Reading the interface between a nanobody and a nucleotidyltransferase domain-containing protein

The target, a nucleotidyltransferase domain-containing protein from a Planctomycetota bacterium: MNPDPASLEIARSFVRRAASDVRVVEGYLFGSRARGAATEESDFDILLVSPDFEGVKPHKRPVPLFRHWDYSVSGLDLLCFTPEEFSRSRGMLSIVADVLPTAVPLHP

The starting nanobody: DVQLVESGGGLVQPGGSLRLSCAYSGSKYSIDGVDWYRQAPGKERELVAGIYDYRDGVADSTNYADSVKGRFTISRDSAKNTVYLQMNSLKPEDTAVYYCNALEGYGFATYQYWGQGTQVTVSS

The two are predicted to dock like this:
């Protein structure tokens, strides 16, 4: 199943804006919108990978980035990993390993 | 769940001042940031200002929309679980419902909570 074009553009636009704050080396849309199973009310699920998250507690990383989100669309669930954390999480039982097989890359 | 109550709105003449408050309670984890948004009739909700506890041991950082820089000041009193928006030199175009958005997080999860809003009207 593929995400609809509107969901992809909304997610890619967010990543472009977030890239003004942090070096985004990888980005992914996951969840129901990535699988093409979403409604207009479904949250977006986005994962970002950046070396600029180093030294920041994981739950604080998304905080300044939510200002780039257009809340008139729907809600956003944002996961933020360093490259090392992302690589490690792919090789183990984790949320990353669970969602990545159906995730859609969000490259500028 | 986090509960948010905005207050301090009202009717004020151009050039006047108001101080909005966003009181939050019921958090299970840390509140790492609070944003103020506003929405005028027929317009999309827009960011006004934000205050963030981003790096441990560093003072909170702030962000302002260009349209309010120099006129509005965001501040946080963590002991009172309250964020303030001091609005000076108010203009008719500042008329909107103002909402606070609290960002609660633990582990890799960050959750967003919205208040119900407070009306600010700038008119003669």
């Amino acid at each position: 199943m593929n995400p609809d074009p509107a969901s992809l553009e909304i997610a890619r636009s967010f990543v472009r804006r977030a890239a003004s704050d942090v070096r985004v080396v990888e980005g992914y849309l996951f969840g129901s919108r990535a699988r093409g199973a979403a409604t207009e009310e479904s949250d977006f699920d986005i994962l970002l990978v950046s070396p600029d998250f180093e030294g920041v507690k994981p739950h604080k990383r998304p905080v300044p980035l939510f200002r780039h989100w257009d809340y008139s669309v729907s809600g956003l669930d944002l996961l933020c990993f360093t490259p090392e954390e992302f690589s490690r999480s792919r090789g183990m039982l984790s949320i990353v390993a669970d969602v990545l097989p159906t995730a859609v890359p969000l490259h500028p | 769940d986090v509960q948010l109550v905005e207050s301090g709105g009202g009717l004020v003449q151009p050039g006047g001042s108001l101080r909005l408050s966003c009181a939050y309670s019921g958090s299970k984890y840390s509140i790492d940031g609070v944003d103020w948004y506003r929405q005028a009739p027929g317009k999309e909700r827009e960011l006004v200002a934000g205050i963030y506890d981003y790096r441990d041991g560093v003072a909170d950082s702030t962000n302002y929309a260009d349209s309010v820089k120099g006129r509005f000041t965001i501040s946080r009193d963590s002991a009172k679980n309250t964020v303030y928006l001091q609005m000076n030199s108010l203009k008719p175009e500042d008329t909107a419902v103002y909402y606070c958005n609290a960002l609660e997080g633990y582990g890799f999860a960050t959750y967003q909570y919205w208040g119900q809003g407070t009306q600010v009207t700038v008119s003669s």

The site centres on the target's K57 to R67, a largely helical stretch mixing basic side chains with hydrophobic ones such as V63, P64 and F66. Loop residues V56 and Y71 and strand residues L76 and F81 also take part. The binder's CDR1 and CDR2 gather around K60, CDR3 reaches from F81 across to Y71, and the framework rests against R67 and Y71. Numbering is sequential along each chain and follows no antibody scheme.

All structures and outcomes here come from computer predictions evaluated at the interface, not from measurements. Each round modifies the current lead, the best design so far, and is compared with it.

Round 1. In CDR3, the binder's F108 packs against target P58 and F81, while its Q112 lies against F66 and Y71 and hydrogen-bonds to Y71 and the L76 backbone. What do F108T and Q112Y do together?

Result: Predicted affinity falls sharply, and the starting design stays. The binder can no longer be placed reliably. Losing the ring at 108, the hydrogen bonds at 112, or both could be responsible.

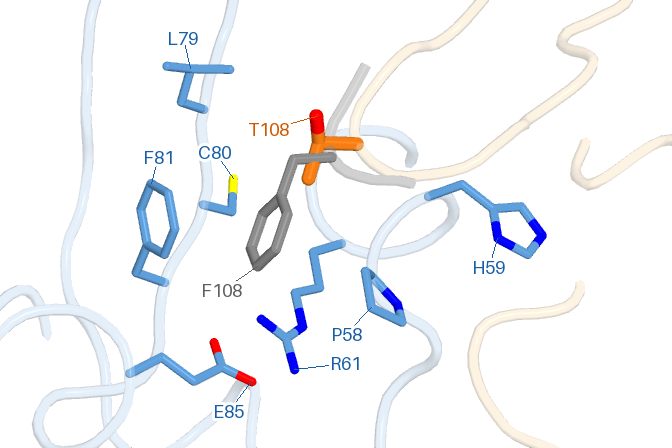
F108T near target P58, F81 and E85, with the old side chain in gray, the new one in orange and target residues in blue. These views use one predicted model apiece and draw its polar contacts as dashes; the text counts only contacts that most of the models share.

Round 2. The binder's F108 rests on target P58 and F81. What happens when F108Y adds a hydroxyl to its ring?

Result: The modelled interface improves, and F108Y is carried forward. Tyrosine keeps the packing and hydrogen-bonds to target E85. This hydrophobic patch has an acidic edge, which probably suits a ring with a polar tip.

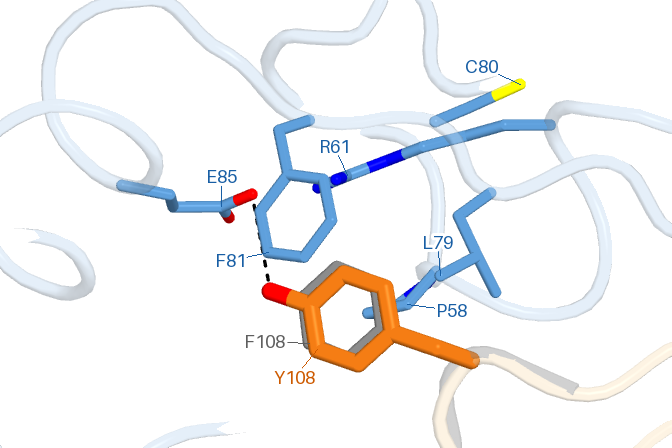
F108Y beside target P58, F81 and E85.

Round 3. In CDR2, the binder's Y54 lies across target V56, K60, R61 and P64. How does Y54H fare?

Result: Predicted affinity falls, so tyrosine stays. Histidine touches P64 and hydrogen-bonds to the K60 backbone but loses V56 and R61. Neighbouring contacts shift too, with binder D32 gaining a salt bridge to K60. A smaller, more polar ring may cover this surface less well.

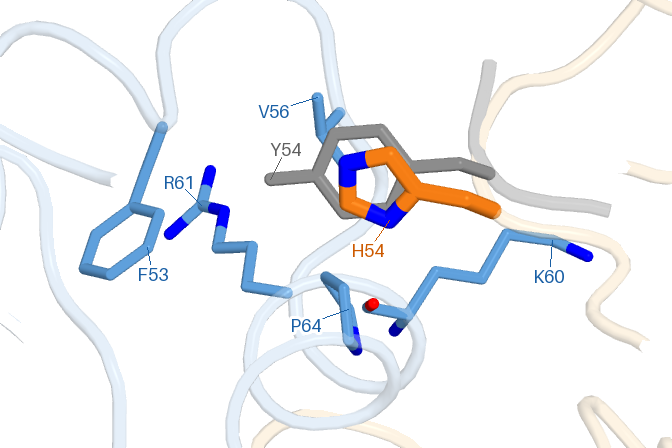
Y54H with target V56, K60, R61 and P64.

Round 4. The binder's R55, also in CDR2, touches target V56 and hydrogen-bonds to the backbone of target E54. What follows from R55Y?

Result: Predicted affinity is essentially unchanged, and the current lead stands. Tyrosine still packs on target V56 but lacks the hydrogen bond, suggesting that neither this bond nor the positive charge is essential.

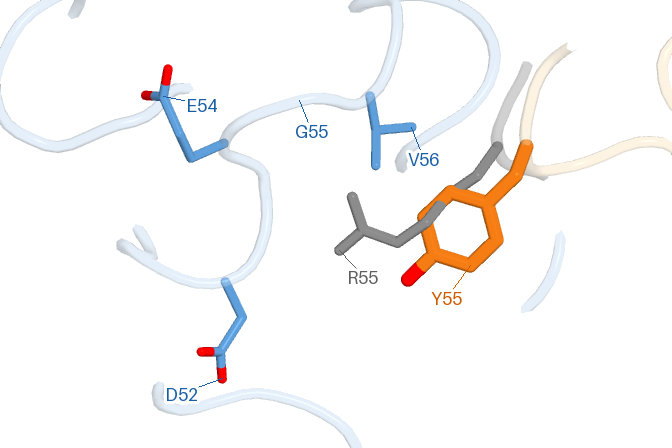
R55Y beside target E54, G55 and V56.

Round 5. The binder's D56 in CDR2 forms salt bridges with target K57 and K60, and its G107 in CDR3 makes a backbone-to-backbone hydrogen bond with H59. What is the effect of D56E with G107S?

Result: The modelled interface deteriorates, and neither substitution is kept. Serine preserves the backbone bond. Glutamate pairs only with K57, while binder D32 picks up K60. The longer acid may sit less well between the lysines, though serine could share the blame.

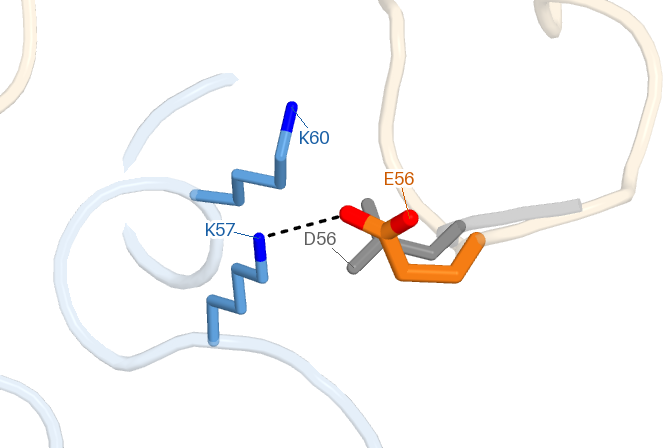
D56E with target K57 and K60.

Round 6. The binder's Y54 spans target V56, K60, R61 and P64. What does the aliphatic substitution Y54L do?

Result: The modelled interface holds about level, so Y54 remains. Leucine settles on target V63 and P64, and nearby contacts rearrange. Since histidine costs predicted affinity and leucine does not, hydrophobic contact may matter more here than an aromatic ring.

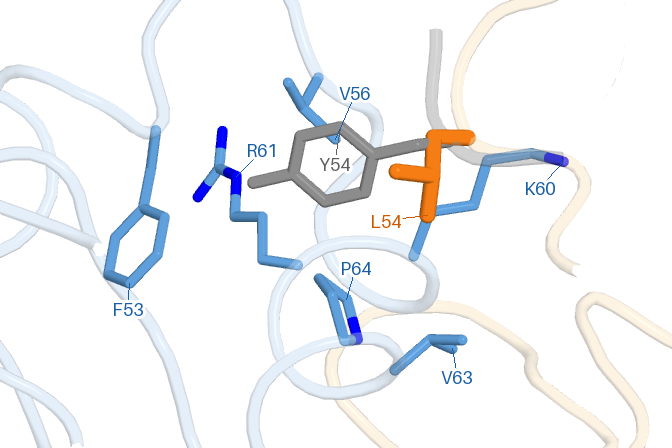
Y54L among target V56, K60, V63 and P64.

Round 7. In CDR1, the binder's D32 hydrogen-bonds to target H59 and packs against K60, while its G33 only grazes V63. How do D32E and G33N fare as a pair?

Result: Predicted affinity falls, and the pair is dropped. Glutamate keeps the H59 bond and gains a salt bridge to K60, and asparagine packs on V63. However, binder Q112 loses its bond to the L76 backbone. The added bulk may nudge the binder out of position, although its source cannot be pinned to either residue.

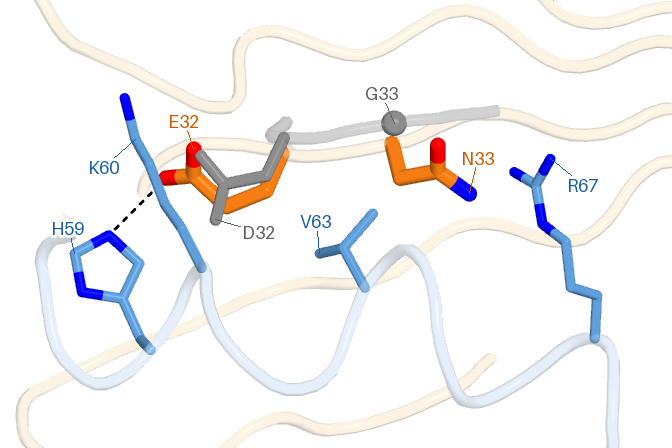
D32E and G33N near target H59, K60 and V63.

Round 8. The binder's Y108 packs on target P58 and F81 and hydrogen-bonds to E85. What happens with Y108K, which offers that glutamate an opposite charge?

Result: The modelled interface deteriorates severely, leaving no trustworthy binding pose, and tyrosine is retained. A flexible, charged side chain probably cannot replace a broad ring against P58 and F81. The target's nearby R61 may also repel it.

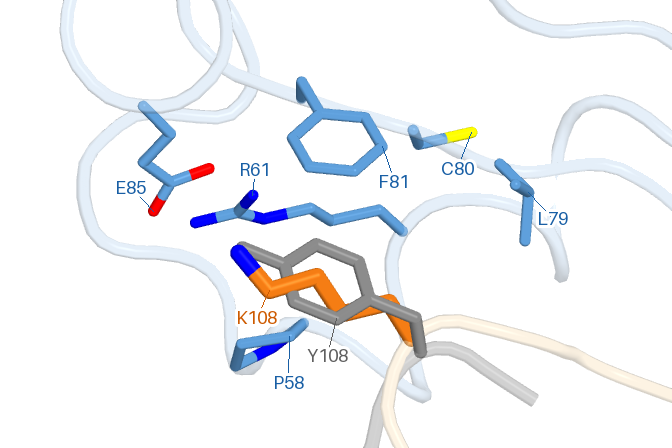
Y108K near target P58, R61, F81 and E85.

Round 9. The binder's D32 bonds to target H59 and touches K60. What comes of the uncharged substitution D32T?

Result: Predicted affinity falls, so aspartate stays. Threonine still touches K60 but makes no hydrogen bond to H59. Losing that bond, along with a negative charge beside a lysine, is a plausible cause.

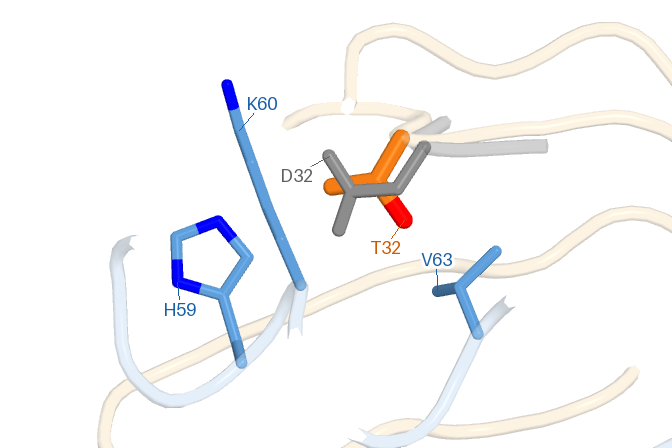
D32T with target H59, K60 and V63.

Round 10. In CDR3, the binder's A109 makes only glancing contact with target H59. What does A109R do?

Result: Predicted affinity rises, and A109R joins the current lead. Arginine reaches a target strand, packing on L79 and forming a salt bridge with D77, while binder Y108 gains contact with C80. The longer side chain probably helps by covering surface that alanine cannot reach.

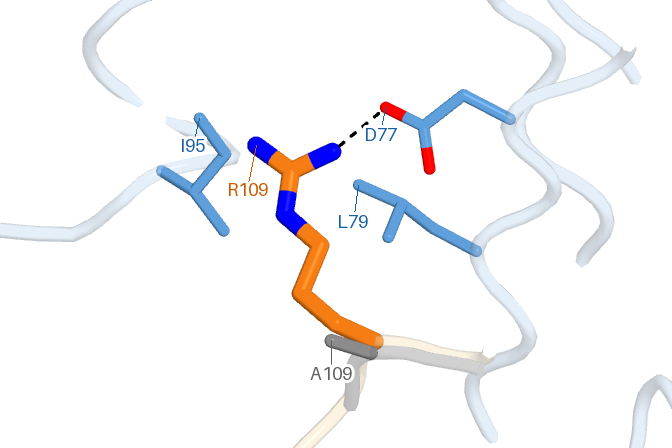
A109R with target D77, L79 and I95.

Round 11. The binder's L103, in CDR3, packs against target V63 and F66. How does L103M compare?

Result: The modelled interface improves, and methionine is carried forward. Its partners are the same, so the contacts alone do not explain the gain. An unbranched, flexible side chain may fit this hydrophobic helix face more closely.

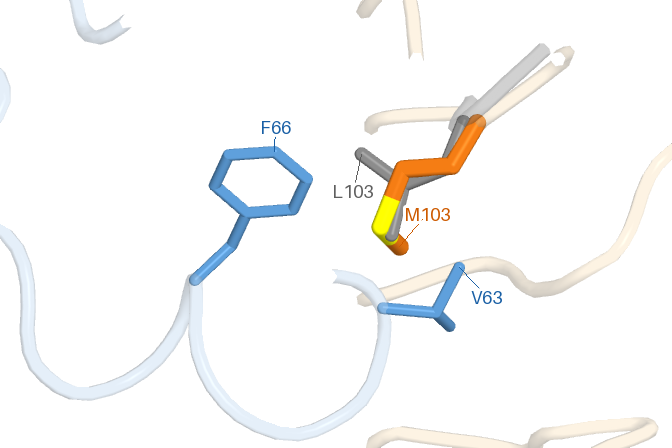
L103M against target V63 and F66.

Round 12. In the current lead, the binder's R109 packs on target L79, though its salt bridge to D77 is no longer evident. What follows from R109Y?

Result: Predicted affinity hardly moves, and arginine stays. Tyrosine also packs on L79. The benefit at this position therefore seems to come more from reaching that leucine than from charge.

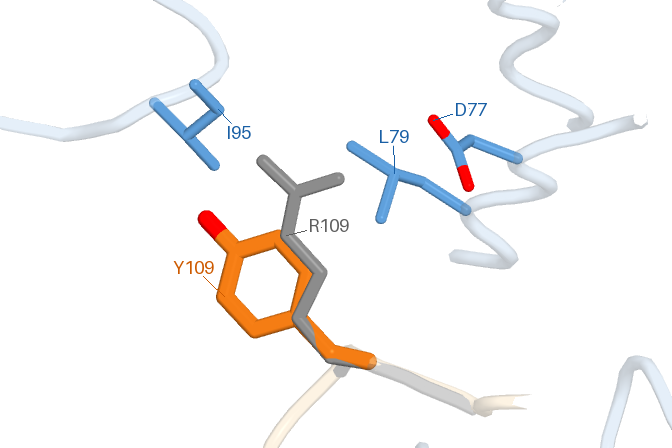
R109Y with target D77, L79 and I95.

Round 13. In CDR2, the binder's I51 has no consistent target contact, and its Y52 packs on target V63 and P64. What do I51T and Y52A do together?

Result: Predicted affinity rises, and both substitutions are kept. The new residues only brush the target, but binder D35 in CDR1 now packs against R67 and forms a salt bridge with it. Removing the ring may let that pair meet, though the substitutions are not tested separately.

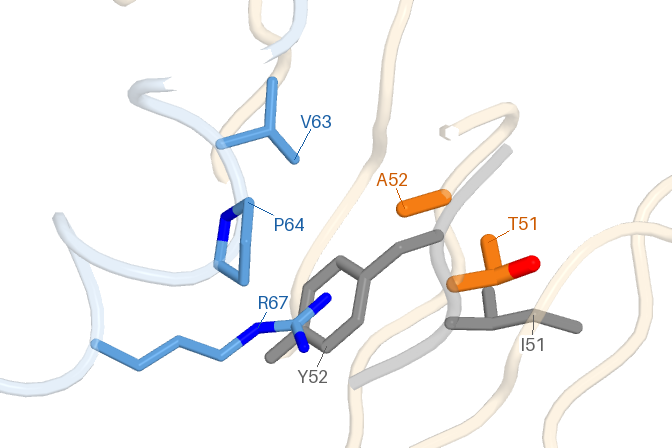
Y52A and I51T near target V63, P64 and R67.

Round 14. The binder's R55 touches target V56 and bonds to the E54 backbone. Its Q112 packs on target F66 and Y71 and bonds to Y71 and the L76 backbone. How do R55L and Q112L fare?

Result: The modelled interface deteriorates greatly, and the current lead stands. Binder L55 has no stable contact, L112 packs without hydrogen bonds, and binder D53 loses its salt bridge and backbone bond to K60. Tyrosine's tolerance at 55 casts suspicion on Q112L, but leucine at 55 may do harm of its own.

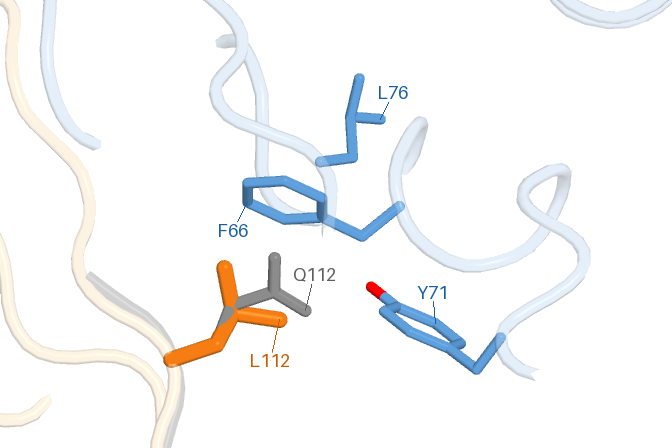
Q112L with target F66, Y71 and L76.

Round 15. The binder's G107 bonds through its backbone to the backbone of target H59. What does adding a methyl group with G107A do?

Result: There is no appreciable change in predicted affinity, so glycine remains. The backbone bond survives, as it does with serine. The position appears to work through its main chain and to have room for a small side chain.

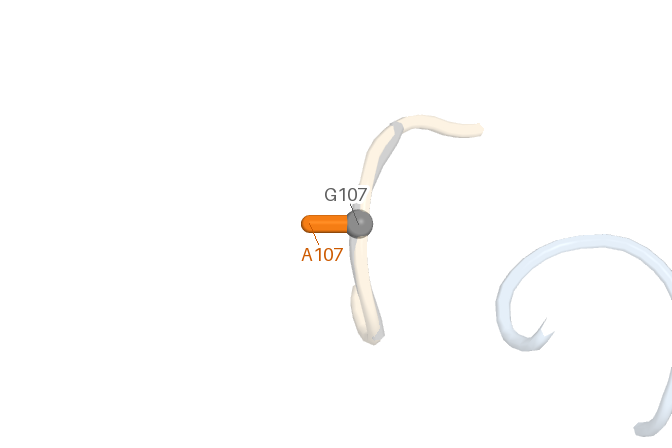
G107A, with no target residue near enough to be drawn.

Round 16. The binder's D56 pairs with target K57 and K60. Its Y108 contacts target P58, C80, F81 and E85, with a hydrogen bond to E85. What is the effect of D56V with Y108M?

Result: Predicted affinity falls, and neither is adopted. The new valine moves onto target F53 and P64, giving up the salt bridges, and binder D53 also lets go of K60. Methionine retains P58 and F81 but loses C80 and E85. Both substitutions remove polar contacts, so either could account for the decline.

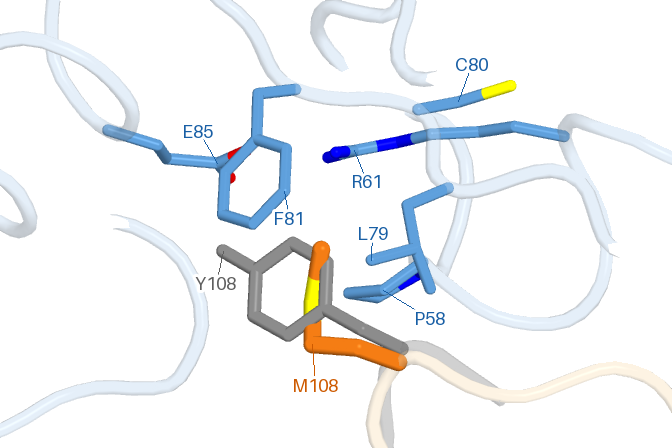
Y108M with target P58, C80, F81 and E85.

Round 17. The binder's D32 engages target H59 and K60, and its Q112 engages F66, Y71 and the L76 backbone. What happens when D32F and Q112L make both positions hydrophobic?

Result: Predicted affinity falls steeply, and the pair is discarded. Phenylalanine packs on H59, K60 and V63, and leucine on F66 and Y71, but neither forms hydrogen bonds. Binder M103 also slips off F66. Packing seems a poor replacement for these bonds, though each substitution's share is unknown.

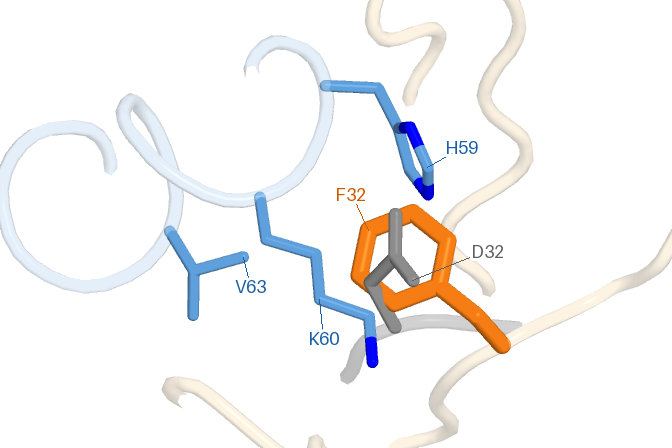
D32F with target H59, K60 and V63.

Round 18. The binder's D32 hydrogen-bonds to target H59 and touches K60, a lysine also held by binder D53 and D56. What does D32E do on its own?

Result: The modelled interface deteriorates sharply, so aspartate stays. Glutamate keeps the H59 bond and gains a salt bridge to K60, but binder D53 loses its salt bridge and backbone bond to that lysine, and binder D35 loses its packing on R67. The longer acid may disturb an existing network at a cost greater than its new contact repays.

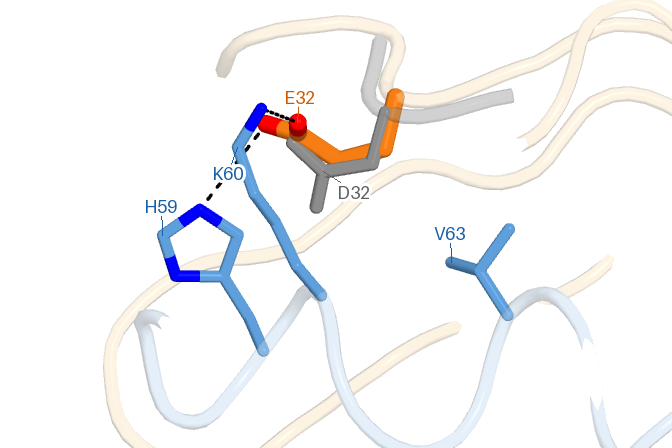
D32E with target H59, K60 and V63.

The best design overall combines I51T, Y52A, L103M, F108Y and A109R. Its interface is confidently modelled, and its predicted affinity is far above that of the start.

Its sequence: DVQLVESGGGLVQPGGSLRLSCAYSGSKYSIDGVDWYRQAPGKERELVAGTADYRDGVADSTNYADSVKGRFTISRDSAKNTVYLQMNSLKPEDTAVYYCNAMEGYGYRTYQYWGQGTQVTVSS

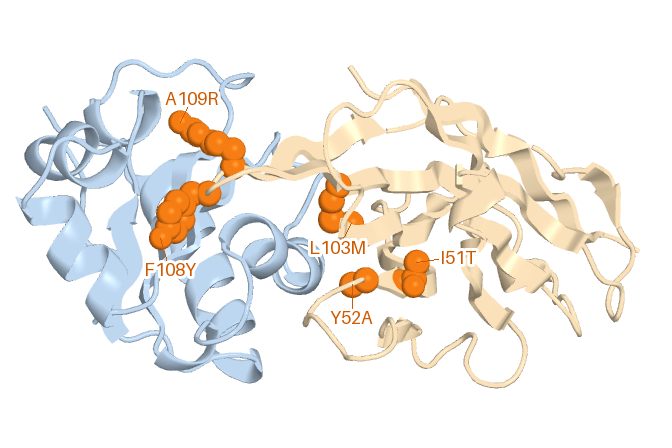
The whole final complex, with the target in pale blue, the binder in pale orange and side chains that differ from the start as orange spheres.

Against this target, the predictions favor short acidic side chains facing the basic helix. Binder D32 meets H59, D53 and D56 meet the lysines, and D35 meets R67, a pairing that appears with the smaller T51 and A52. Binder position 54 does best with a sizeable hydrophobic surface near target P64, from tyrosine or leucine, and 55 accepts arginine or tyrosine.

In the binder's CDR3, the predictions favor methionine at 103 against target V63 and F66, tyrosine at 108 to cover P58 and F81 while bonding to E85, and a side chain at 109 long enough to reach L79. Binder G107 and T110 hold the H59 backbone, and Q112 supplies hydrogen bonds beside the framework's packing on Y71. Every design that replaces Q112 fares far worse, although each carries another substitution too.

The predictions argue against lysine at binder position 108, histidine at 54, and lengthening or neutralizing D32. They also discourage replacing D56, though it is never changed alone. A new contact is expected to help most when the surrounding interactions stay in place.